# A minibinder against a Pseudomonas SMI1/KNR4 family protein

The site on this Pseudomonas SMI1/KNR4 family protein poses a problem of mixed chemistry. Its loops and strands are rich in carboxylates and exposed backbone groups, while an adjoining helix presents aromatic rings among charged side chains. A binder has to cover both surfaces and repay the cost of stripping water from the polar groups. All structures and binding effects described here are computed predictions rather than experimental measurements.

Target sequence: MENALNIRELINHITSAELYEGDYGSCLTDRDAILSGVDAADRDSVPADYLAFLGTFGFGDLDSALYIEDGPDKYAAIAGCEVDAYSRMYVFAGTSDGVLYAFDAGNNWSIVEIDSEIDEVRVLADNFSSFILNQLIEVKGYVDWRAEQ

Starting minibinder, 92 residues: MSRREFRLLSIDVFLDEIGDDLYDATVYFYYLRNGEYDYVRYELVISRSEISQESLKEIVKRLVEESGLMPVRKVDGKLDGGRLRGVRVKRA

Folding the sequences together gives this model.
């Protein structure tokens, strides 16, 4: 409850900023469309807090610094290349400098940061709720700093 | 350079008509370096014929390359409302 209120306030702050750049879309409730990029065997395992976020808060650009996809998709579909180590990873977000965020289905659906330039994967969070709250706080910090420049 | 040392946060592109088929294009690269926010700014005059989605993406790509901030293979973005919006880079 408290985290959901904080998430709403952070999204409103970011998307109402004078210099906000982006397109933050509608809430998503069509489960079949959301999960179309997820293997059938994995669909019931997609984190419920992520699906609730899409249904409550929507998807899209949180300034040009972070974007939230309208559903998870295989790393290979997003990156355009196969990497065996990432074969169980479902990308759901990214940054304007080319870093991807994914659920690692091979490691309890924990959230990882994939920096393909240096072939590095780093576990960021155990669940989506903590991940997104931290990301929104970072984006707000950047947005506030930029407004003072 | 590792991502903990440097992150490109956003690329903002503004266009301002200055008359006679000329535009003032301002490009900001906002970044985080060693825990501190900063930016670099480019300003250039371009012609009306250069006001297209593909031309602006190529201009941004050249400026990233000239800045030395990060390697880049491709720049994505959409021209809308006097700005190139949703600007993203694909790393080299």
């Amino acid at each position: 409850m408290e985290n959901a209120l904080n998430i709403r306030e952070l999204i409103n702050h970011i998307t109402s900023a004078e210099l906000y750049e982006g397109d933050y879309g509608s809430c998503l409730t069509d489960r079949d469309a959301i999960l179309s990029g997820v293997d059938a065997a994995d669909r019931d395992s997609v984190p419920a807090d992520y699906l609730a976020f899409l249904g409550t808060f929507g998807f899209g650009d949180l300034d040009s610094a972070l974007y939230i996809e309208d559903g998870p998709d295989k790393y290979a579909a997003i990156a355009g290349c196969e990497v065996d180590a990432y074969s169980r990873m479902y990308v759901f977000a990214g940054t304007s400098d080319g870093v991807l965020y994914a659920f690692d289905a091979g490691n309890n659906w924990s959230i990882v940061e994939i920096d393909s330039e240096i072939d590095e994967v780093r576990v960021l969070a155990d669940n989506f709720s903590s991940f997104i709250l931290n990301q929104l706080i970072e984006v707000k910090g950047y947005v506030d700093w930029r407004a003072e420049q | 350079m590792s991502r903990r040392e440097f992150r490109l946060l956003s690329i903002d592109v503004f266009l301002d008509e200055i008359g006679d088929d000329l535009y003032d294009a301002t490009v900001y690269f906002y970044y985080l370096r060693n825990g501190e926010y900063d930016y670099v700014r480019y300003e250039l005059v371009i012609s009306r014929s250069e006001i297209s989605q593909e031309s602006l993406k190529e201009i941004v790509k050249r400026l990233v390359e000239e800045s030395g901030l990060m390697p880049v293979r491709k720049v994505d973005g959409k021209l809308d409302g006097g700005r190139l919006r949703g600007v993203r880079v694909k790393r080299a």

Each design is made from, and compared with, the baseline, meaning the best design up to that point. Substitutions are always in the binder.

## The first strand and the rim of the site

The first design, I11H, replaces a strand 1 isoleucine that only grazes target S64. After this substitution, the binder is predicted to show a large loss in affinity relative to the baseline. The histidine finds no stable partner, the pose shifts, and binder L8 loses its backbone hydrogen bond to target D97, although some contacts form elsewhere. The isoleucine may support the binder's own fold, a role that a polar ring would fill poorly.

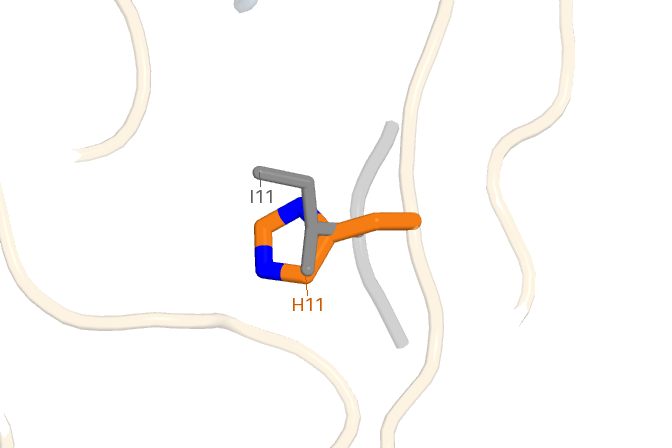
Close-up of I11H, with the old side chain gray and the new one orange; target residues, blue in other close-ups, are too distant to be drawn. Dashes in these pictures mark polar contacts in a single prediction; the description keeps to bonds found in a majority of the models.

D38W alters a strand 3 aspartate at the fringe of target W145. Under this variant, the modelled interaction is essentially unaffected, and the baseline stands. The new tryptophan also just brushes W145, so its larger surface apparently goes unused.

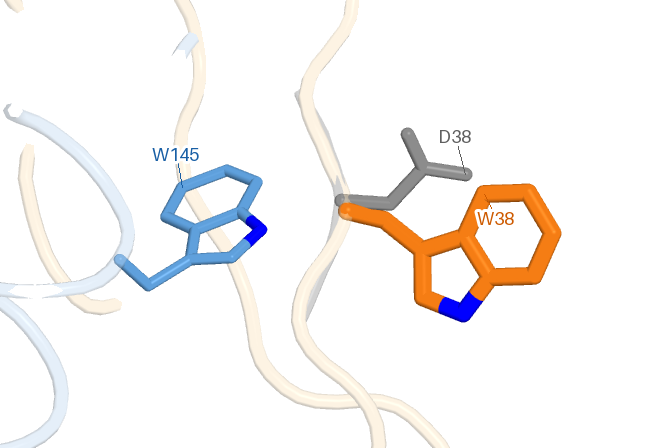
D38W beside target W145.

R85E reverses the charge of a strand 6 arginine that rests against target E21. Predicted binding is worse than that of the baseline. The glutamate hardly reaches E21, the pose shifts, and the salt bridges from binder R3 to target D97 and from binder R91 to target D115 are lost. Repulsion between the new carboxylate and E21 is a likely cause.

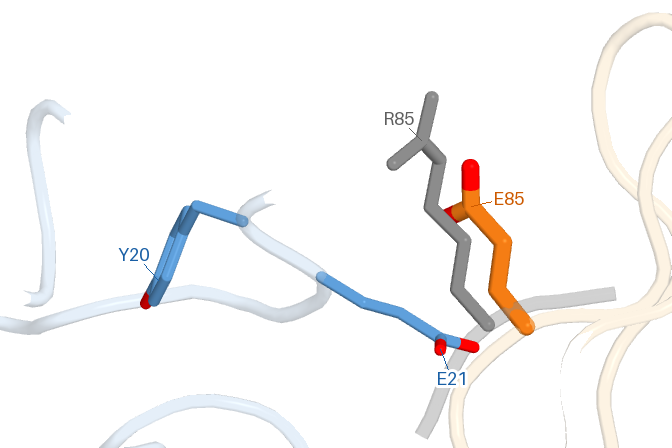
R85E with target Y20 and E21.

D38R places a positive charge where the aspartate skims target W145. The computed effect on binding is neutral, and the substitution is not kept. The arginine remains just as marginal, while binder R73 gains a salt bridge to target E117 and binder R88 loses one to target D61. Position 38 appears largely indifferent to size and charge.

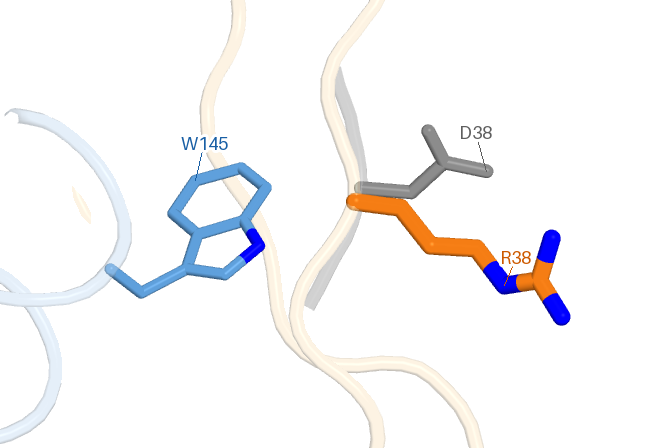
D38R beside target W145.

R83Y replaces another strand 6 arginine, this one in slight contact with target E21. The predicted outcome is a loss of binding. The tyrosine makes no lasting contact, and binder R85 and G86 both lose their hold on E21. Even a loosely placed positive charge may help keep this segment near the acidic loop.

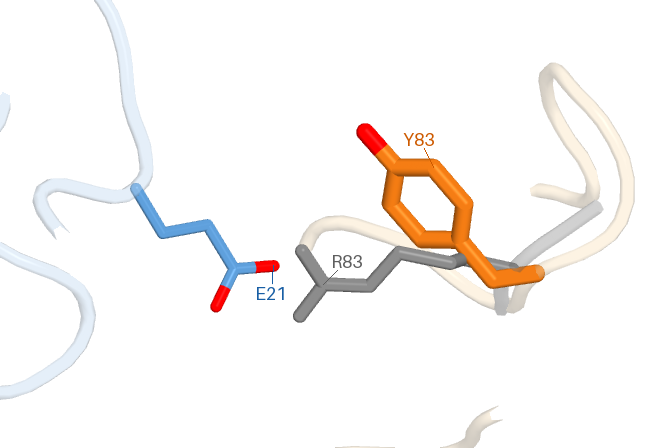
R83Y near target E21, with the old binder laid onto the new pose.

## The N-terminal loop and the helix-facing strands

R3W/R4W removes two arginines from the binder's N-terminal loop. R3 forms salt bridges with target D97 and E113 and lies against target V99, whereas R4 sits near the like charge of target R122. After the pair of substitutions, the binder is expected to lose affinity relative to the baseline. Neither tryptophan settles on the target. Losing the salt bridges probably outweighs any relief of repulsion, although the two effects are not separated.

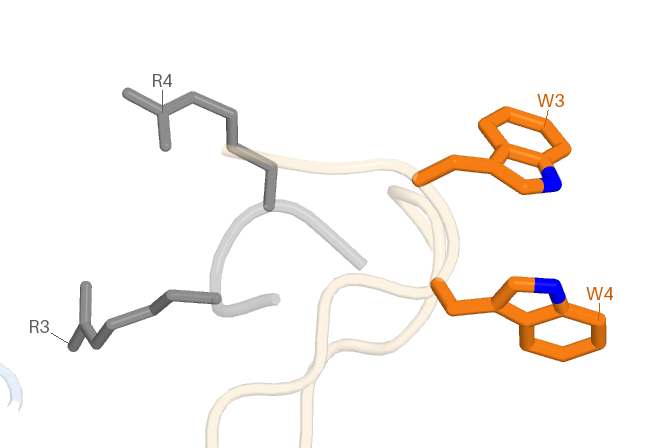
R3W/R4W, with the old binder laid onto the new pose and no target residue close enough to draw.

R4E/Y37W changes the arginine near target R122 together with a strand 3 tyrosine that covers target G141, Y142 and W145. Under this variant, interaction is predicted to be disfavoured. The tryptophan keeps the tyrosine's partners, but the glutamate finds none, and salt bridges from binder R3, R7 and R91 to target E113, E138 and D115, respectively, disappear. Added negative charge may be unwelcome on so acidic a surface, though the larger ring could also contribute.

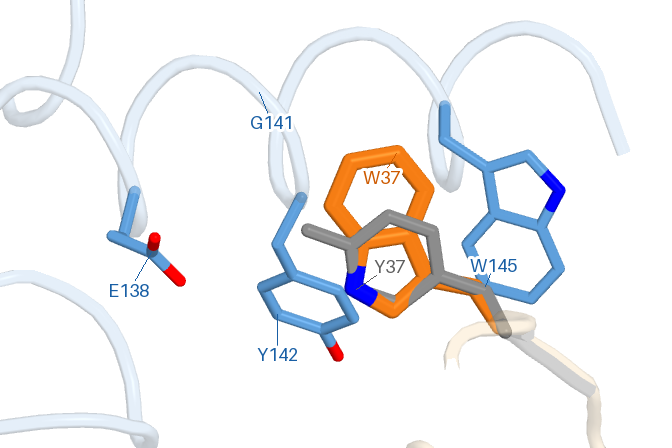
Y37W with target E138, G141, Y142 and W145.

L9F, still made on the starting sequence, enlarges a strand 1 leucine that contacts target Y142 and has a backbone hydrogen bond to target S96. Predicted binding is better than that of the baseline, and L9F is carried forward. The phenylalanine retains the S96 bond, nestles against target A65, E138 and Y142, and pairs its backbone with that of A65. The ring plausibly fills the space between loop and helix more completely. Nearby, binder R4 takes over from R3 at target D97, V99 and E113.

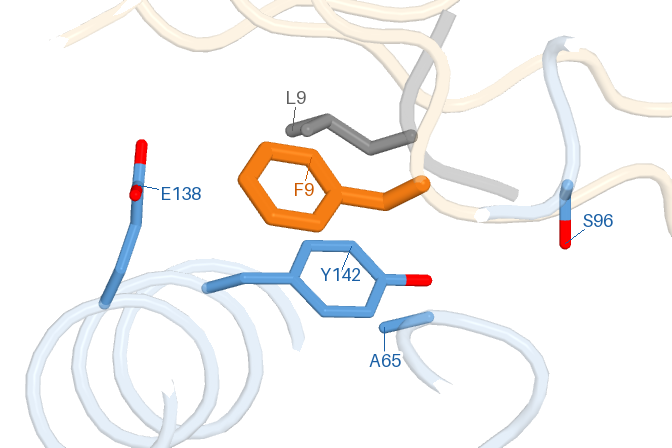
L9F with target A65, S96, E138 and Y142.

F9V/R85E shrinks that phenylalanine and reverses the charge of binder R85, which now forms a salt bridge with target E21. The modelled effect is strongly detrimental. Valine keeps the contacts with target S96 and Y142 but gives up A65 and E138, and the glutamate scarcely meets E21. R85E was already unfavourable alone, so the smaller side chain at position 9 probably explains only part of the loss.

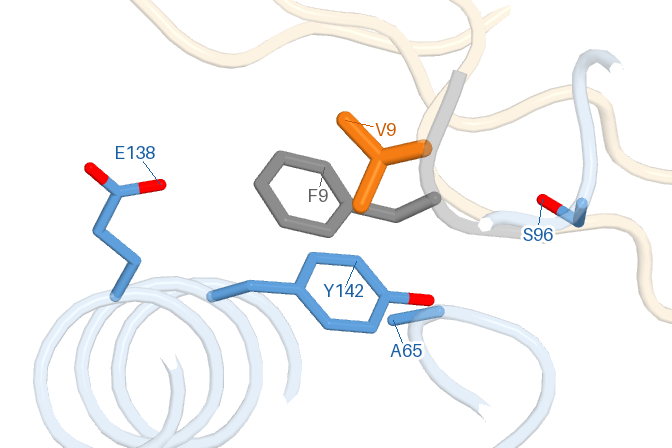
F9V with target A65, S96, E138 and Y142.

D12Y/D38L replaces two aspartates, which in this baseline make only glancing contact with target R146 and W145, respectively. The predicted outcome is a gain in binding, and both substitutions join L9F in the baseline. Binder Y12 lies against target L19, E21 and R146 and forms hydrogen bonds with target D63, R146 and the L19 backbone. Binder S10 also gains a hydrogen bond to the D63 backbone, while binder L38 stays peripheral. The contacts suggest that the tyrosine matters more, offering reach and a hydroxyl without negative charge, but neither substitution is tested alone.

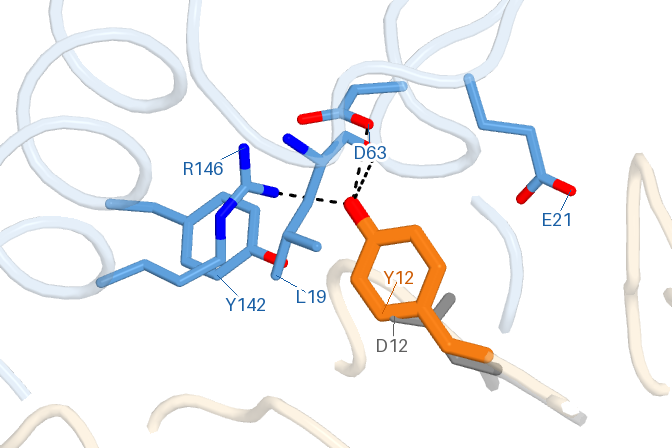
D12Y with target L19, E21, D63, Y142 and R146.

R3H replaces an arginine that now pairs with target E138. After this substitution, the binder shows predicted parity in affinity with the baseline, which is retained. The histidine lacks the salt bridge and merely grazes target R122. With binder R4 occupying the acidic patch around target D97, the charge at position 3 seems dispensable.

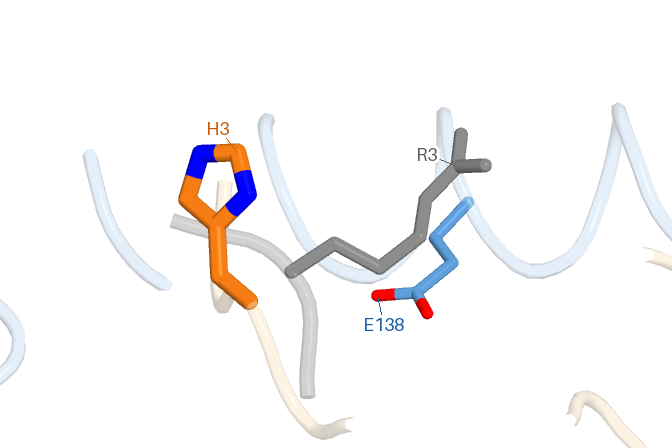
R3H near target E138.

## The acidic patch around target E117

P71Y changes a loop proline that rests on target E117. Under this variant, interaction is predicted to be strongly disfavoured. The binder cannot be placed reliably on the target, so no contacts explain the result. The loop may need the rigidity or compactness of proline.

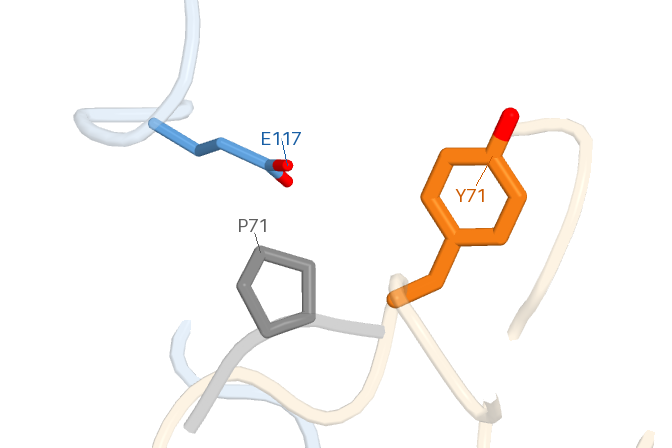
P71Y near target E117, with the variant laid onto the earlier design's pose.

R91Y replaces a strand 7 arginine that forms salt bridges with target D97, D115 and E117 and a hydrogen bond to the D97 backbone. Computed binding is far worse than that of the baseline. The tyrosine still lies against D97 and E117 but cannot pair with their charges, and binder R4 loses contacts with target T95, V99 and E113. This cluster of carboxylates appears to need a cation, for which packing alone is no substitute.

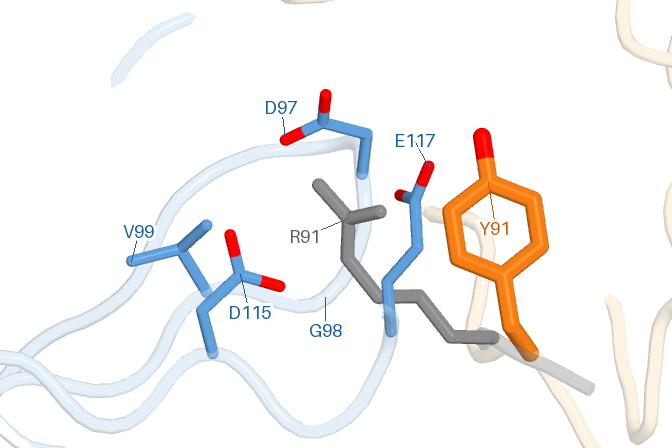
R91Y with target D97, G98, V99, D115 and E117.

## The sheet face and its flanking loops

S10D/Y37R puts charges at two positions that meet target Y142. Binder S10 forms hydrogen bonds with that tyrosine and the target D63 backbone, and binder Y37 also covers target G141 and W145. The predicted effect is severely detrimental. No dependable pose emerges, leaving the cause uncertain. An aspartate close to D63 could be repelled, and an arginine could fit the aromatic surface less well than a ring.

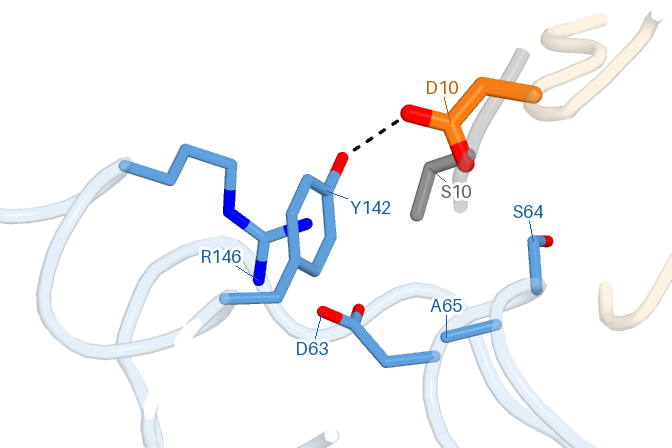
S10D with target D63, S64, A65, Y142 and R146.

L38D/G86R restores the aspartate at the edge of target W145 and replaces a loop glycine that lightly touches target E21, D61 and S64. The expected outcome is a large loss of binding. The new arginine does form a salt bridge with D61, but binder R4, R88 and R91 lose contacts with target T95, S96 and D115, respectively. Given the earlier tolerance of position 38, the loop's conformation may depend on glycine, although a contribution from the lost leucine cannot be excluded.

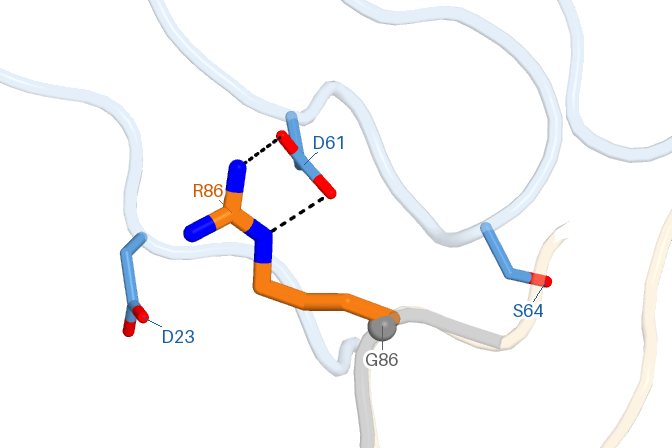
G86R with target D23, D61 and S64.

K90R exchanges a strand 7 lysine that just reaches target I78. After this substitution, predicted affinity is about level with the baseline, and the lysine stays. The arginine has no persistent partner, consistent with a charge-preserving change outside the main interface.

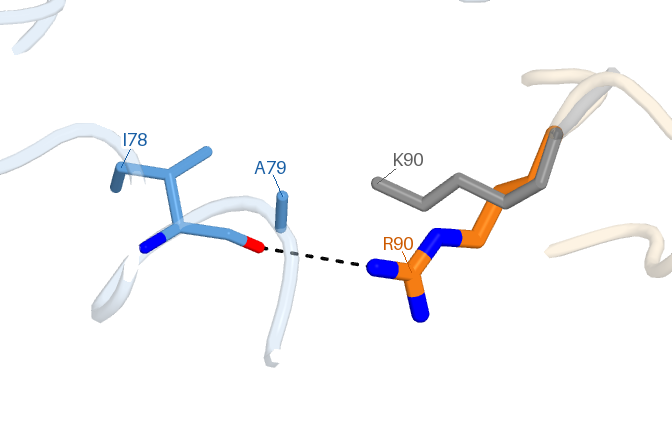
K90R near target I78 and A79.

Y12D/Y39V removes two binder tyrosines: Y12, which engages target L19, E21, D63 and R146, and Y39, which lies on target W145 and Q149. Under this variant, the modelled interaction is heavily disfavoured. The aspartate forms a salt bridge with R146 but loses the other partners, and the valine keeps only W145. Binder S10 also loses its hydrogen bonds to target D63 and Y142. An ion pair seems a poor replacement for the tyrosine's network, though either substitution may contribute to the loss.

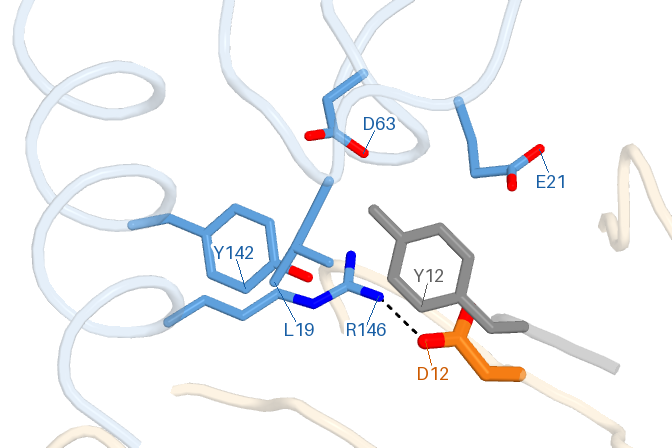
Y12D with target L19, E21, D63, Y142 and R146.

R4Q/L84H changes the arginine that engages target T95, D97, V99 and E113, along with a strand 6 leucine that brushes target E21. Predicted binding is far worse than that of the baseline. Neither new residue holds a contact, and binder R83 loses its salt bridge to E21. Binder R3 moves in at T95, D97 and V99 without rescuing the design. The reduced positive charge, a disturbed strand 6, or both may be responsible.

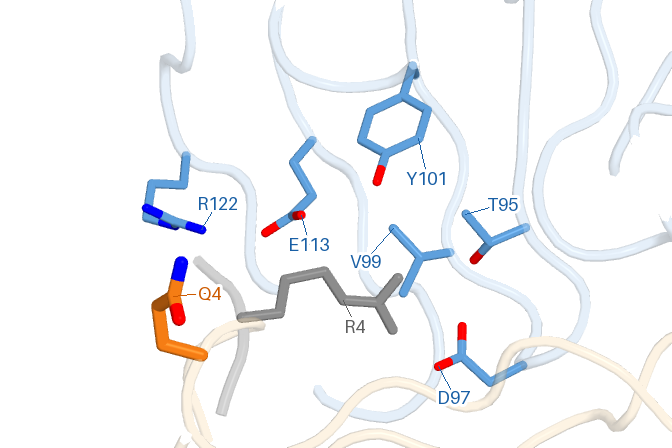
R4Q with target T95, D97, V99, Y101, E113 and R122.

## The interface as a whole

The best design overall is L9F/D12Y/D38L. It is predicted to bind far better than the starting minibinder, and its interface is modelled with confidence.

Final sequence: MSRREFRLFSIYVFLDEIGDDLYDATVYFYYLRNGEYLYVRYELVISRSEISQESLKEIVKRLVEESGLMPVRKVDGKLDGGRLRGVRVKRA

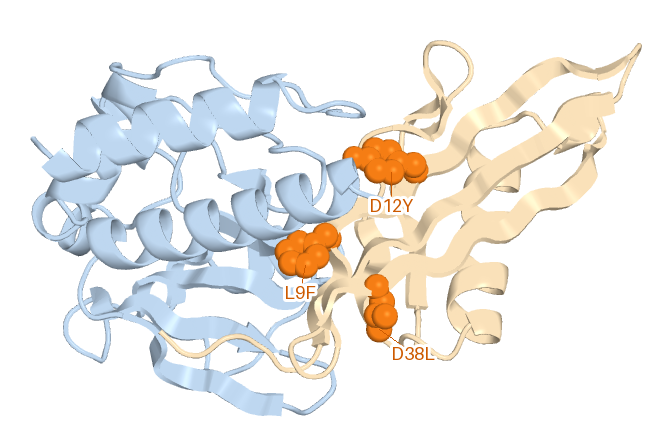
The whole final complex, with the target pale blue, the binder pale orange and the side chains of L9F/D12Y/D38L as orange spheres.

The predictions favour a binder that brings aromatic side chains to the target's helix and the loops beside it. Binder F9 fits among target A65, E138 and Y142, and binder Y12 combines packing with hydrogen bonds around target D63 and R146, with the small, neutral S10 between them. Binder Y30, Y37 and Y39 cover the surface around target Y142 and W145, while backbone hydrogen bonds from binder L8, F9 and V89 align the strands on the site.

At the acidic patches, the predictions favour arginine: binder R4 at target D97 and E113, binder R91 at target D97, D115 and E117, and binder R83 and R85 at target E21. Binder positions 38 and 90 tolerate the single substitutions tried, as does position 3 once R4 has taken its place.

The predictions argue against placing carboxylates near these patches or trading the engaged arginines for aromatic rings. They also support keeping binder I11 and P71 and, less certainly, L84 and G86, which touch the target only modestly but may hold the contacting residues in position.